# Tuning a minibinder against a phage head completion protein

The target is a phage head completion protein from Clostridium, possibly a single domain of it. Its binding site consists mostly of β-strands, with an adjoining stretch of helix and loop, and mixes lysines and acidic residues with hydrophobic side chains.

Target sequence: MNYNLNNKIEVWDKVEVENELGEIEHKFAKIKNIWSYVVPTGGTKKDNSAEIKIKVIIRKLSLKEINNSMYFIYNKQRFNIDYHLPRFDNNDFIEVYCTLVVE

Starting binder, 74 residues: NEEDEEEVELDDFERDIFEAAGDLRRREVQRFMDWLYIRDDRRTRRVVVLRLQDPEAFRELVQEVVRLFKEARQ

The two are predicted to dock like this:
Amino acid sequence: MNYNLNNKIEVWDKVEVENELGEIEHKFAKIKNIWSYVVPTGGTKKDNSAEIKIKVIIRKLSLKEINNSMYFIYNKQRFNIDYHLPRFDNNDFIEVYCTLVVE
Amino acid sequence: NEEDEEEVELDDFERDIFEAAGDLRRREVQRFMDWLYIRDDRRTRRVVVLRLQDPEAFRELVQEVVRLFKEARQ
Repeated sequence: MNYNLNNKIEVWDKVEVENELGEIEHKFAKIKNIWSYVVPTGGTKKDNSAEIKIKVIIRKLSLKEINNSMYFIYNKQRFNIDYHLPRFDNNDFIEVYCTLVVE
Repeated sequence: NEEDEEEVELDDFERDIFEAAGDLRRREVQRFMDWLYIRDDRRTRRVVVLRLQDPEAFRELVQEVVRLFKEARQ
């Protein structure tokens, strides 16, 4: 399957910065943009609220490591990363499964 | 003008990279950032940190790695 990677998403992660006192703090910052194909995987109604999930398909080299502090911004909304899987049919791509953060 | 234009829109981060480099084409900004990330994730993150905390060092680092990017393309 050919993917049109035409959605630009932001990758945010923790970085170490110094505060005004010279102490190291962690701050979230955008580390890069990546091109992606975004697919809704469904919203489900559970006991308490609708949960919106997406699948984000990217080239593997666009994000070589996905760590626990990373999240995506897509359409100015935050999506937490649940897990990721390599594409079975194309080793150059990964699928990243995400859930919308409702605040 | 000379940057026309292909309508490559730059967000604030990409614009800061573009301006710091001085000699990177607008359409090359994303490719440069991808190249740097693939080559050296630590420097990619250092660019992000310096952008937040030390604009002069950010500019110097961006110019250094852009030079490497251009050499790698020859």

All structures and changes in binding described here are computed, and none has been measured in the laboratory. Each mutant is built on the best design so far, called the current lead, and compared with it. Residues belong to the binder unless identified as the target's.

## Along the target's strands

Here valine 48 to phenylalanine and glutamine 53 to lysine are examined together. Predicted binding is greatly diminished, and the starting design stays. In helix 3, Val48 rests against target Ile31, while Gln53 lies on target Val17 and hydrogen-bonds to the backbone of target Glu18. The mutant cannot be placed reliably on the target. A bulky ring may crowd the strand, but either mutation could be responsible.

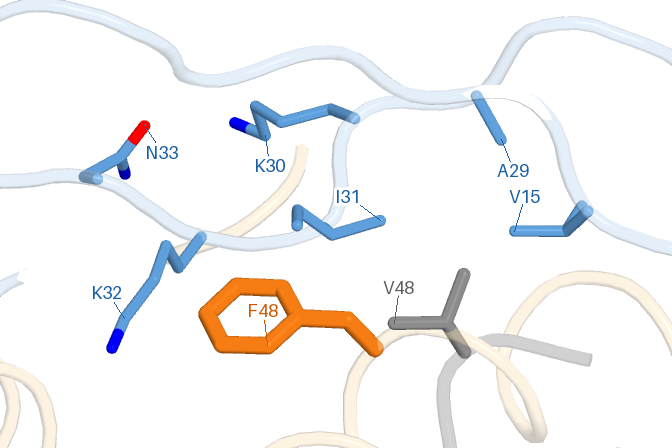
Valine 48 to phenylalanine, with the old side chain gray, the new one orange, and target residues including Val15 and Ile31 blue. Dashes in these pictures mark polar contacts in a single prediction; the text counts only contacts that most of the models share.

The threonine 44 to leucine mutant looks like an improvement in the prediction and becomes the current lead. Both side chains only graze target Ile31, so the contacts do not explain the gain. Leucine's greater preference for helices may help steady helix 3.

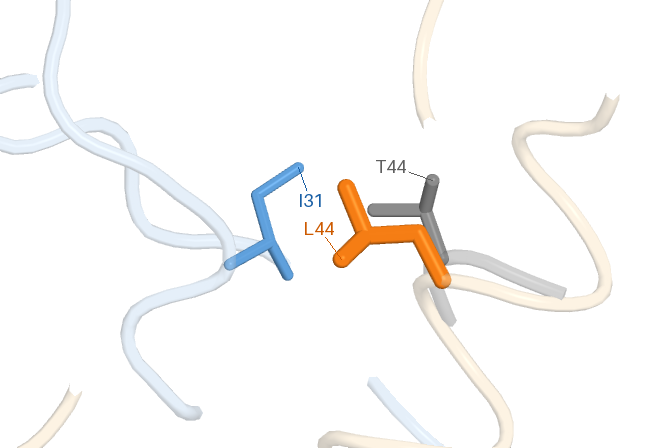
Threonine 44 to leucine beside target Ile31.

Following glutamine 30 to methionine and valine 47 to isoleucine, predicted affinity increases, and both are carried forward. In the preceding lead, Gln30 of helix 2 only brushes target Asn33 and Trp35. Met30 packs against both, and against target Lys8 and Ile34, although Arg45 loses its packing on target Asp13. A flexible, nonpolar chain plausibly fits this surface well. Position 47 makes no lasting contact in either form, but its contribution cannot be separated out.

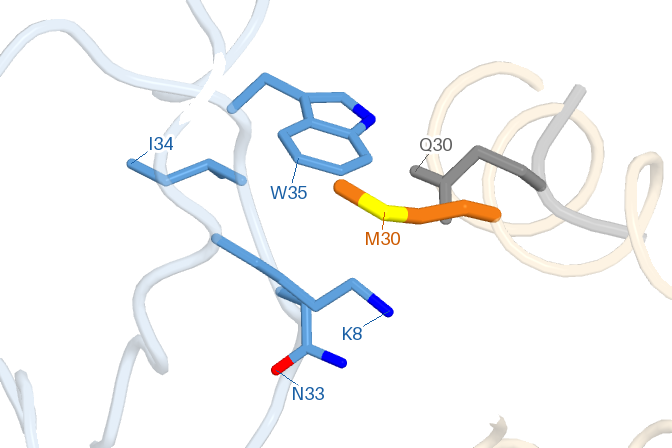
Glutamine 30 to methionine among target Lys8, Asn33, Ile34 and Trp35.

## The target's lysines and the loop beside helix 2

After glutamate 14 to arginine and isoleucine 38 to leucine, modelled binding is far weaker, and neither is kept. Glu14 in helix 1 forms a salt bridge with target Lys8 and a hydrogen bond with target Asn33, while the backbone of Ile38 bonds to target Lys64. No dependable bound arrangement emerges for the mutant. Placing a positive charge opposite a lysine is a likely cause.

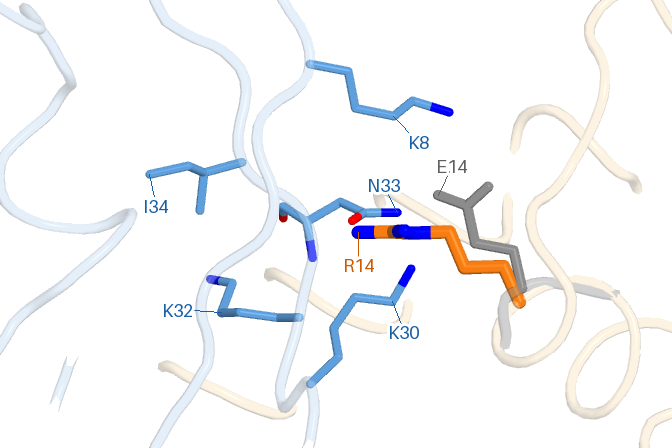
Glutamate 14 to arginine, overlaid on the earlier design's pose near target Lys8 and Asn33.

The next mutation is isoleucine 38 to glutamate: predicted binding worsens, so isoleucine stays. The backbone hydrogen bond to target Lys64 gives way to a glancing contact. Elsewhere, Tyr37 gains contacts with target Lys32 and Asn33, and Asp41 pairs with target Lys32, but Phe13 leaves target Ile31 and Met30 leaves target Lys8. These scattered changes suggest that the whole binder shifts. Adding an acid near lysines does not guarantee a gain.

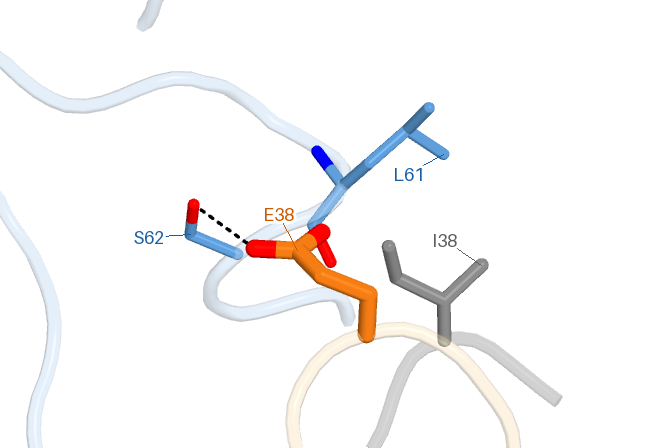
Isoleucine 38 to glutamate near target Leu61 and Ser62, with the old binder overlaid on the new pose.

Here phenylalanine 13 to leucine is paired with tyrosine 37 to alanine. Computed binding is essentially unaffected, and the current lead stands. Leu13 keeps the contact with target Lys30 but loses target Ile31. Tyr37 spreads across target Lys32, Ser62, Leu63 and Lys64 and bonds to the backbone of the last, whereas Ala37 scarcely reaches target Lys32. Ile38 also loses its backbone bond. New packing of Ile38 on target Leu61 and Arg45 on target Asp13 may compensate.

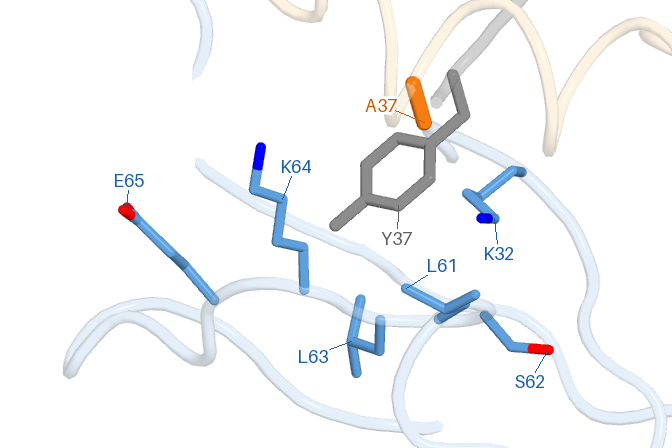
Tyrosine 37 to alanine beside target Lys32 and Leu61 through Glu65.

The mutant combining phenylalanine 13 to methionine and aspartate 41 to threonine looks like a step forward in the prediction and becomes the current lead. Met13 packs on target Lys30 alone, giving up target Ile31. Asp41 has no consistent partner, whereas Thr41 hydrogen-bonds to target Lys64. This added link to the loop is a reasonable explanation, though neither mutation is tested alone.

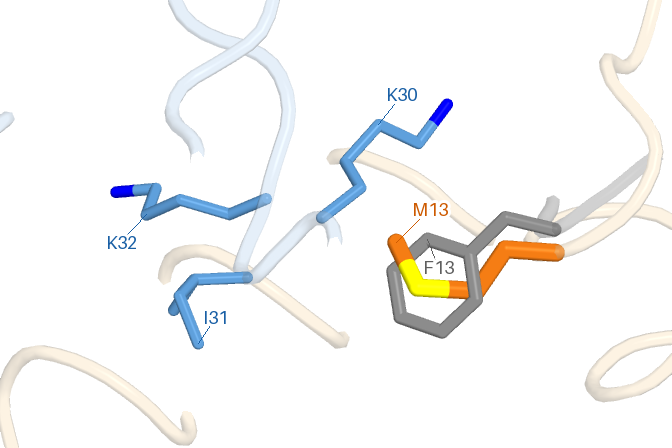
Phenylalanine 13 to methionine beside target Lys30, Ile31 and Lys32.

Following methionine 30 to tyrosine and tyrosine 37 to glutamate, expected affinity decreases sharply, and both are discarded. Tyr30 packs and hydrogen-bonds with target Lys8, abandoning the methionine's contacts with target Asn33, Ile34 and Trp35. Glu37 retains much of the tyrosine's footprint and adds a salt bridge to target Lys32, but loses target Ser62. The new polar bonds apparently do not repay the cost of the pair.

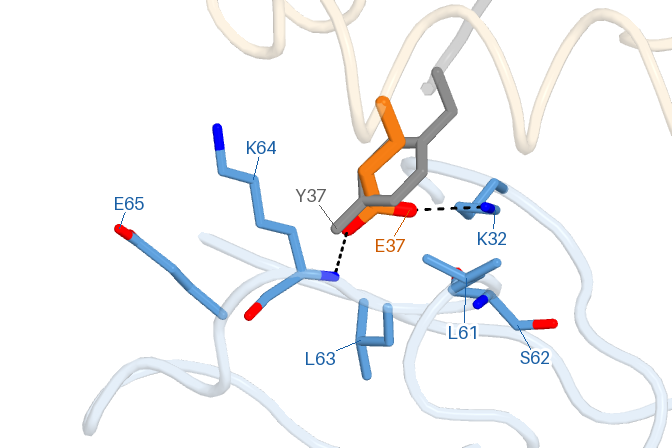
Tyrosine 37 to glutamate with target Lys32, Ser62, Leu63 and Lys64.

## Helix 3 and the adjoining end of helix 2

After arginine 45 to tyrosine and glutamine 53 to alanine, predicted binding is about the same, and the current lead is retained. Arg45 makes a salt bridge with target Asp13 and bonds to the backbone of target Lys14. Tyr45 instead hydrogen-bonds to that aspartate and packs against it and target Val15 and Ile31. Ala53 loses the bond to target Glu18 and only skims target Val17. Added packing may offset the lost polar contacts.

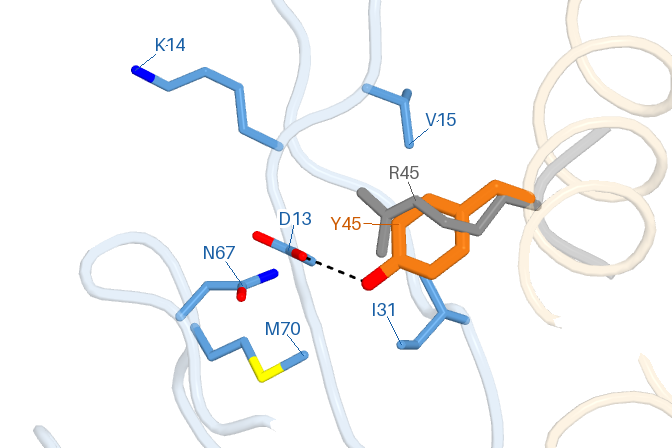
Arginine 45 to tyrosine among target Asp13, Lys14, Val15 and Ile31.

The next mutation is tyrosine 37 to asparagine: modelled binding worsens greatly, and tyrosine stays. The ring spans target Lys32 and the segment from Ser62 to Lys64, whereas the mutant has no trustworthy placement. Loss of the ring cannot be the whole explanation, because alanine is tolerated alongside Leu13 in an earlier lead. Asparagine's polarity, its poorer fit to helices, or the changed background may matter.

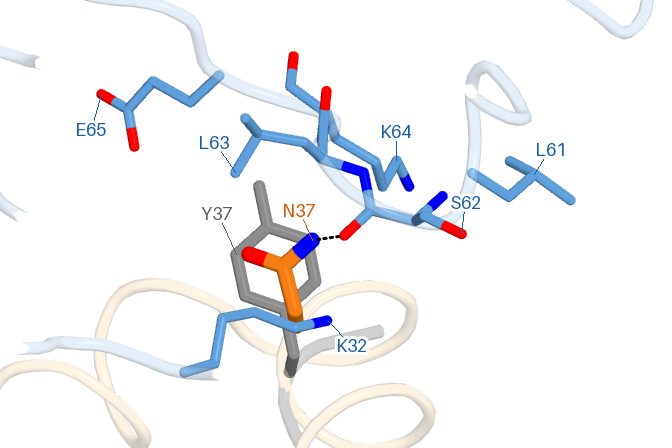
Tyrosine 37 to asparagine near target Lys32 and Leu61 through Glu65.

Here threonine 41 to glutamine and glutamine 53 to tryptophan are examined. Predicted binding is much diminished, and neither is adopted. Gln41 loses the hydrogen bond to target Lys64. Trp53 lies against target Val17 and Lys27 but gives up the bond to the backbone of target Glu18. Helix 3 thus loses polar attachments at well-separated points, which the larger ring seems unable to replace.

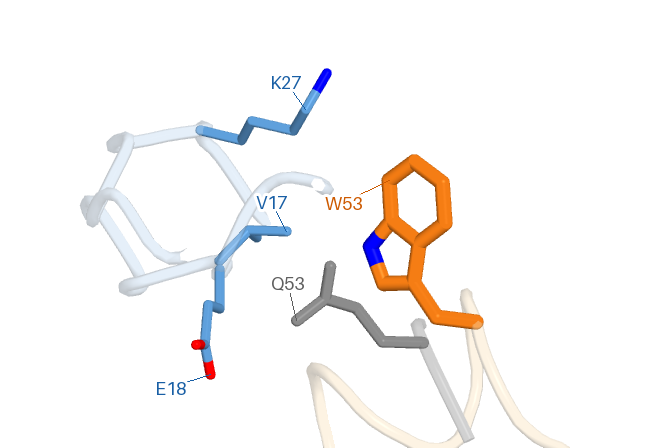
Glutamine 53 to tryptophan beside target Val17, Glu18 and Lys27.

The mutant with isoleucine 38 to valine and valine 48 to glutamine looks like a wash in the prediction and is set aside. Val38 preserves the bond to target Lys64, as is reasonable for a backbone interaction. Gln48 still rests on target Ile31, adding a hydrogen bond to its backbone and packing against target Lys30. Met13 and Leu44 also settle against target Lys32. More contacts need not mean better predicted binding.

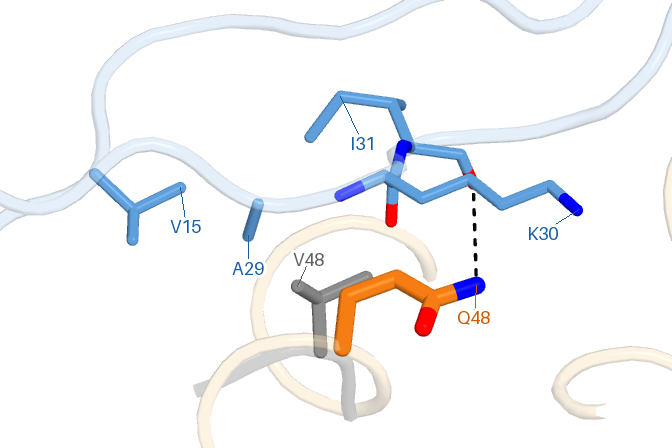
Valine 48 to glutamine among target Val15, Ala29, Lys30 and Ile31.

## The salt bridges and their neighbours

Following glutamate 14 to glutamine, computed affinity decreases steeply, so glutamate stays. Gln14 keeps the hydrogen bond to target Asn33 but cannot form the salt bridge with target Lys8. Asp11 also loses its bond to target Asn33, and Met33 its packing on target Lys32. Because this single mutation removes a charge while nearly preserving shape, it strongly suggests that the charge matters.

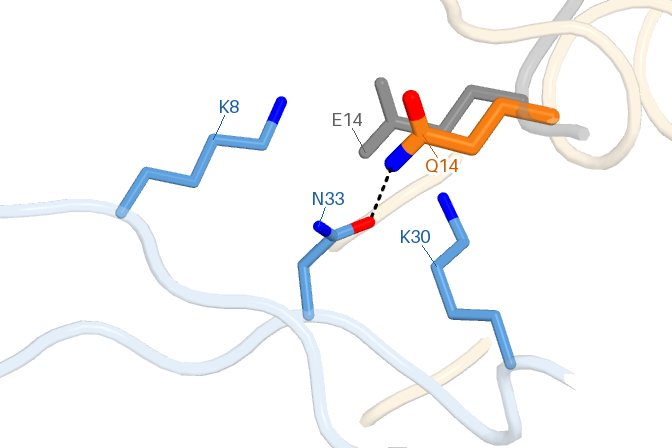
Glutamate 14 to glutamine with target Lys8, Lys30 and Asn33.

After arginine 45 to lysine, predicted binding is much the same, and arginine is retained. Lys45 reproduces both the salt bridge to target Asp13 and the bond to the backbone of target Lys14. It also packs against target Asp13, Val15 and Ile31, while Gln53 slips off target Val17. Either long, positive side chain appears to serve.

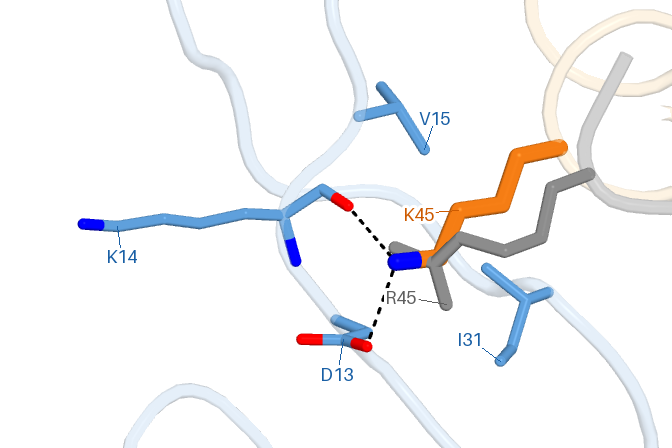
Arginine 45 to lysine among target Asp13, Lys14, Val15 and Ile31.

The next mutations are leucine 44 to aspartate and valine 49 to threonine: expected binding worsens, and both are dropped. Leu44 lightly touches target Ile31 and Lys32, while Asp44 has no stable contact. Val49 sits against target Val15, whereas Thr49 only grazes target Val15 and Glu16. Met33 loses target Lys32 as well. Both mutations add polarity near hydrophobic target residues, which probably loosens the fit.

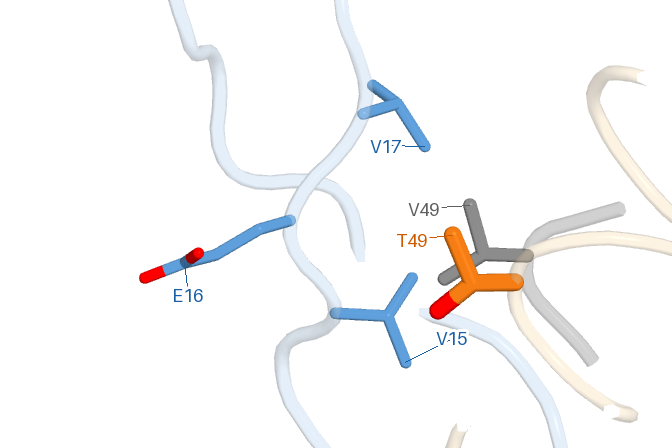
Valine 49 to threonine beside target Val15, Glu16 and Val17.

Here methionine 30 to aspartate is combined with arginine 45 to tyrosine. Modelled binding is largely unaffected, and the current lead stays. Asp30 exchanges packing on target Asn33, Ile34 and Trp35 for a hydrogen bond to that tryptophan. Tyr45 again replaces the salt bridge to target Asp13 with a hydrogen bond and packing that extends to target Val15 and Ile31. Tyr37 gains a bond to the backbone of target Glu65. The mutations may each be neutral, or their effects may cancel.

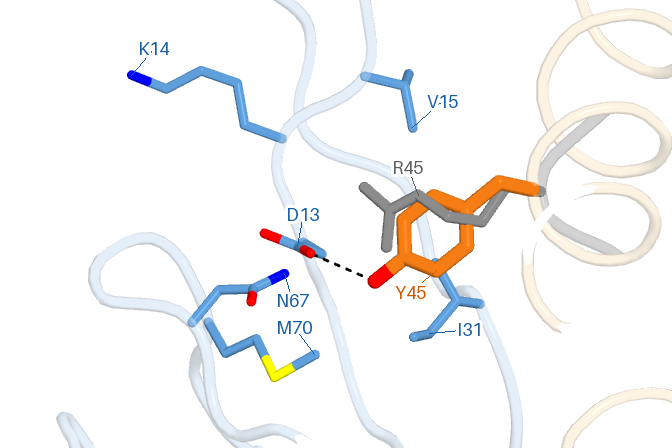
Arginine 45 to tyrosine near target Asp13, Val15 and Ile31.

The mutant with methionine 13 to glutamate and aspartate 34 to leucine looks like a large step backward in the prediction and is discarded. In the current lead, Met13 lies along target Lys30 and Asp34 forms a salt bridge with target Lys32. The mutant's position on the target is too uncertain to interpret. Removal of that salt bridge is a plausible cause, although Glu13 may contribute.

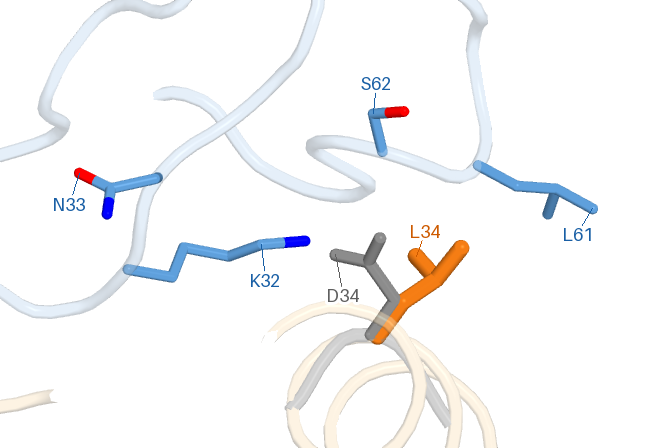
Aspartate 34 to leucine, overlaid on the earlier design's pose near target Lys32 and Asn33.

Following glutamate 14 to arginine and leucine 52 to isoleucine, predicted affinity decreases greatly, and neither is kept. Leu52 makes only marginal contact with target Val15, Val17, Lys27 and Ala29, whereas Glu14 bonds to target Lys8 and Asn33. No reliable complex is obtained. Charge reversal is the likelier cause, in keeping with the other mutations at position 14.

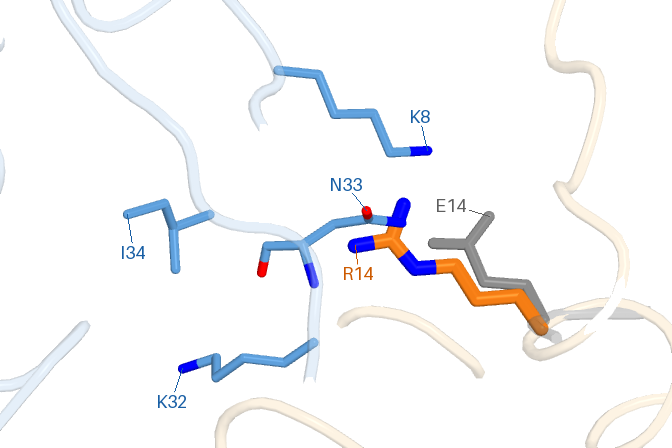
Glutamate 14 to arginine, overlaid on the earlier design's pose beside target Lys8, Lys32 and Asn33.

## The interface as a whole

The best design carries phenylalanine 13 to methionine, glutamine 30 to methionine, aspartate 41 to threonine, threonine 44 to leucine and valine 47 to isoleucine. It is predicted to bind far better than the starting design, with a confidently modelled interface.

Final sequence: NEEDEEEVELDDMERDIFEAAGDLRRREVMRFMDWLYIRDTRRLRRIVVLRLQDPEAFRELVQEVVRLFKEARQ

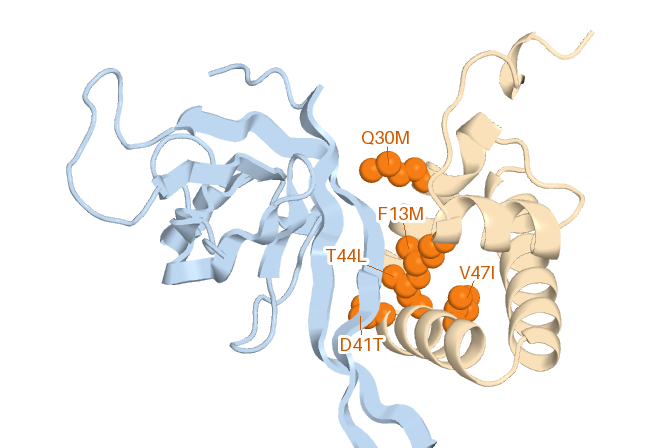
The final complex, with the target pale blue, the binder pale orange, and side chains that differ from the start as orange spheres.

The predictions most clearly favor a negative charge at position 14, opposite target Lys8. Asp34, opposite target Lys32, also appears worth preserving, although that evidence comes from a double mutant. Around these salt bridges, the favored combination has methionines at 13 and 30 along the target's strand, Tyr37 reaching the loop, and Thr41 bonded to target Lys64. It also has a branched, nonpolar residue at 38, leucine at 44, and Val49 against target Val15.

Some positions allow choice. Position 45 accepts arginine, lysine or tyrosine, each engaging target Asp13. Within the pairs tested, Asp30, Ala37, Gln48 and Ala53 are also tolerated, without predicted gain.

The predictions argue against neutralizing or reversing the charge at 14, and against asparagine at 37 or glutamate at 38. Less certainly, since these mutations come in pairs, they disfavor large aromatic rings at 30, 48 and 53, and added polarity at 44 and 49.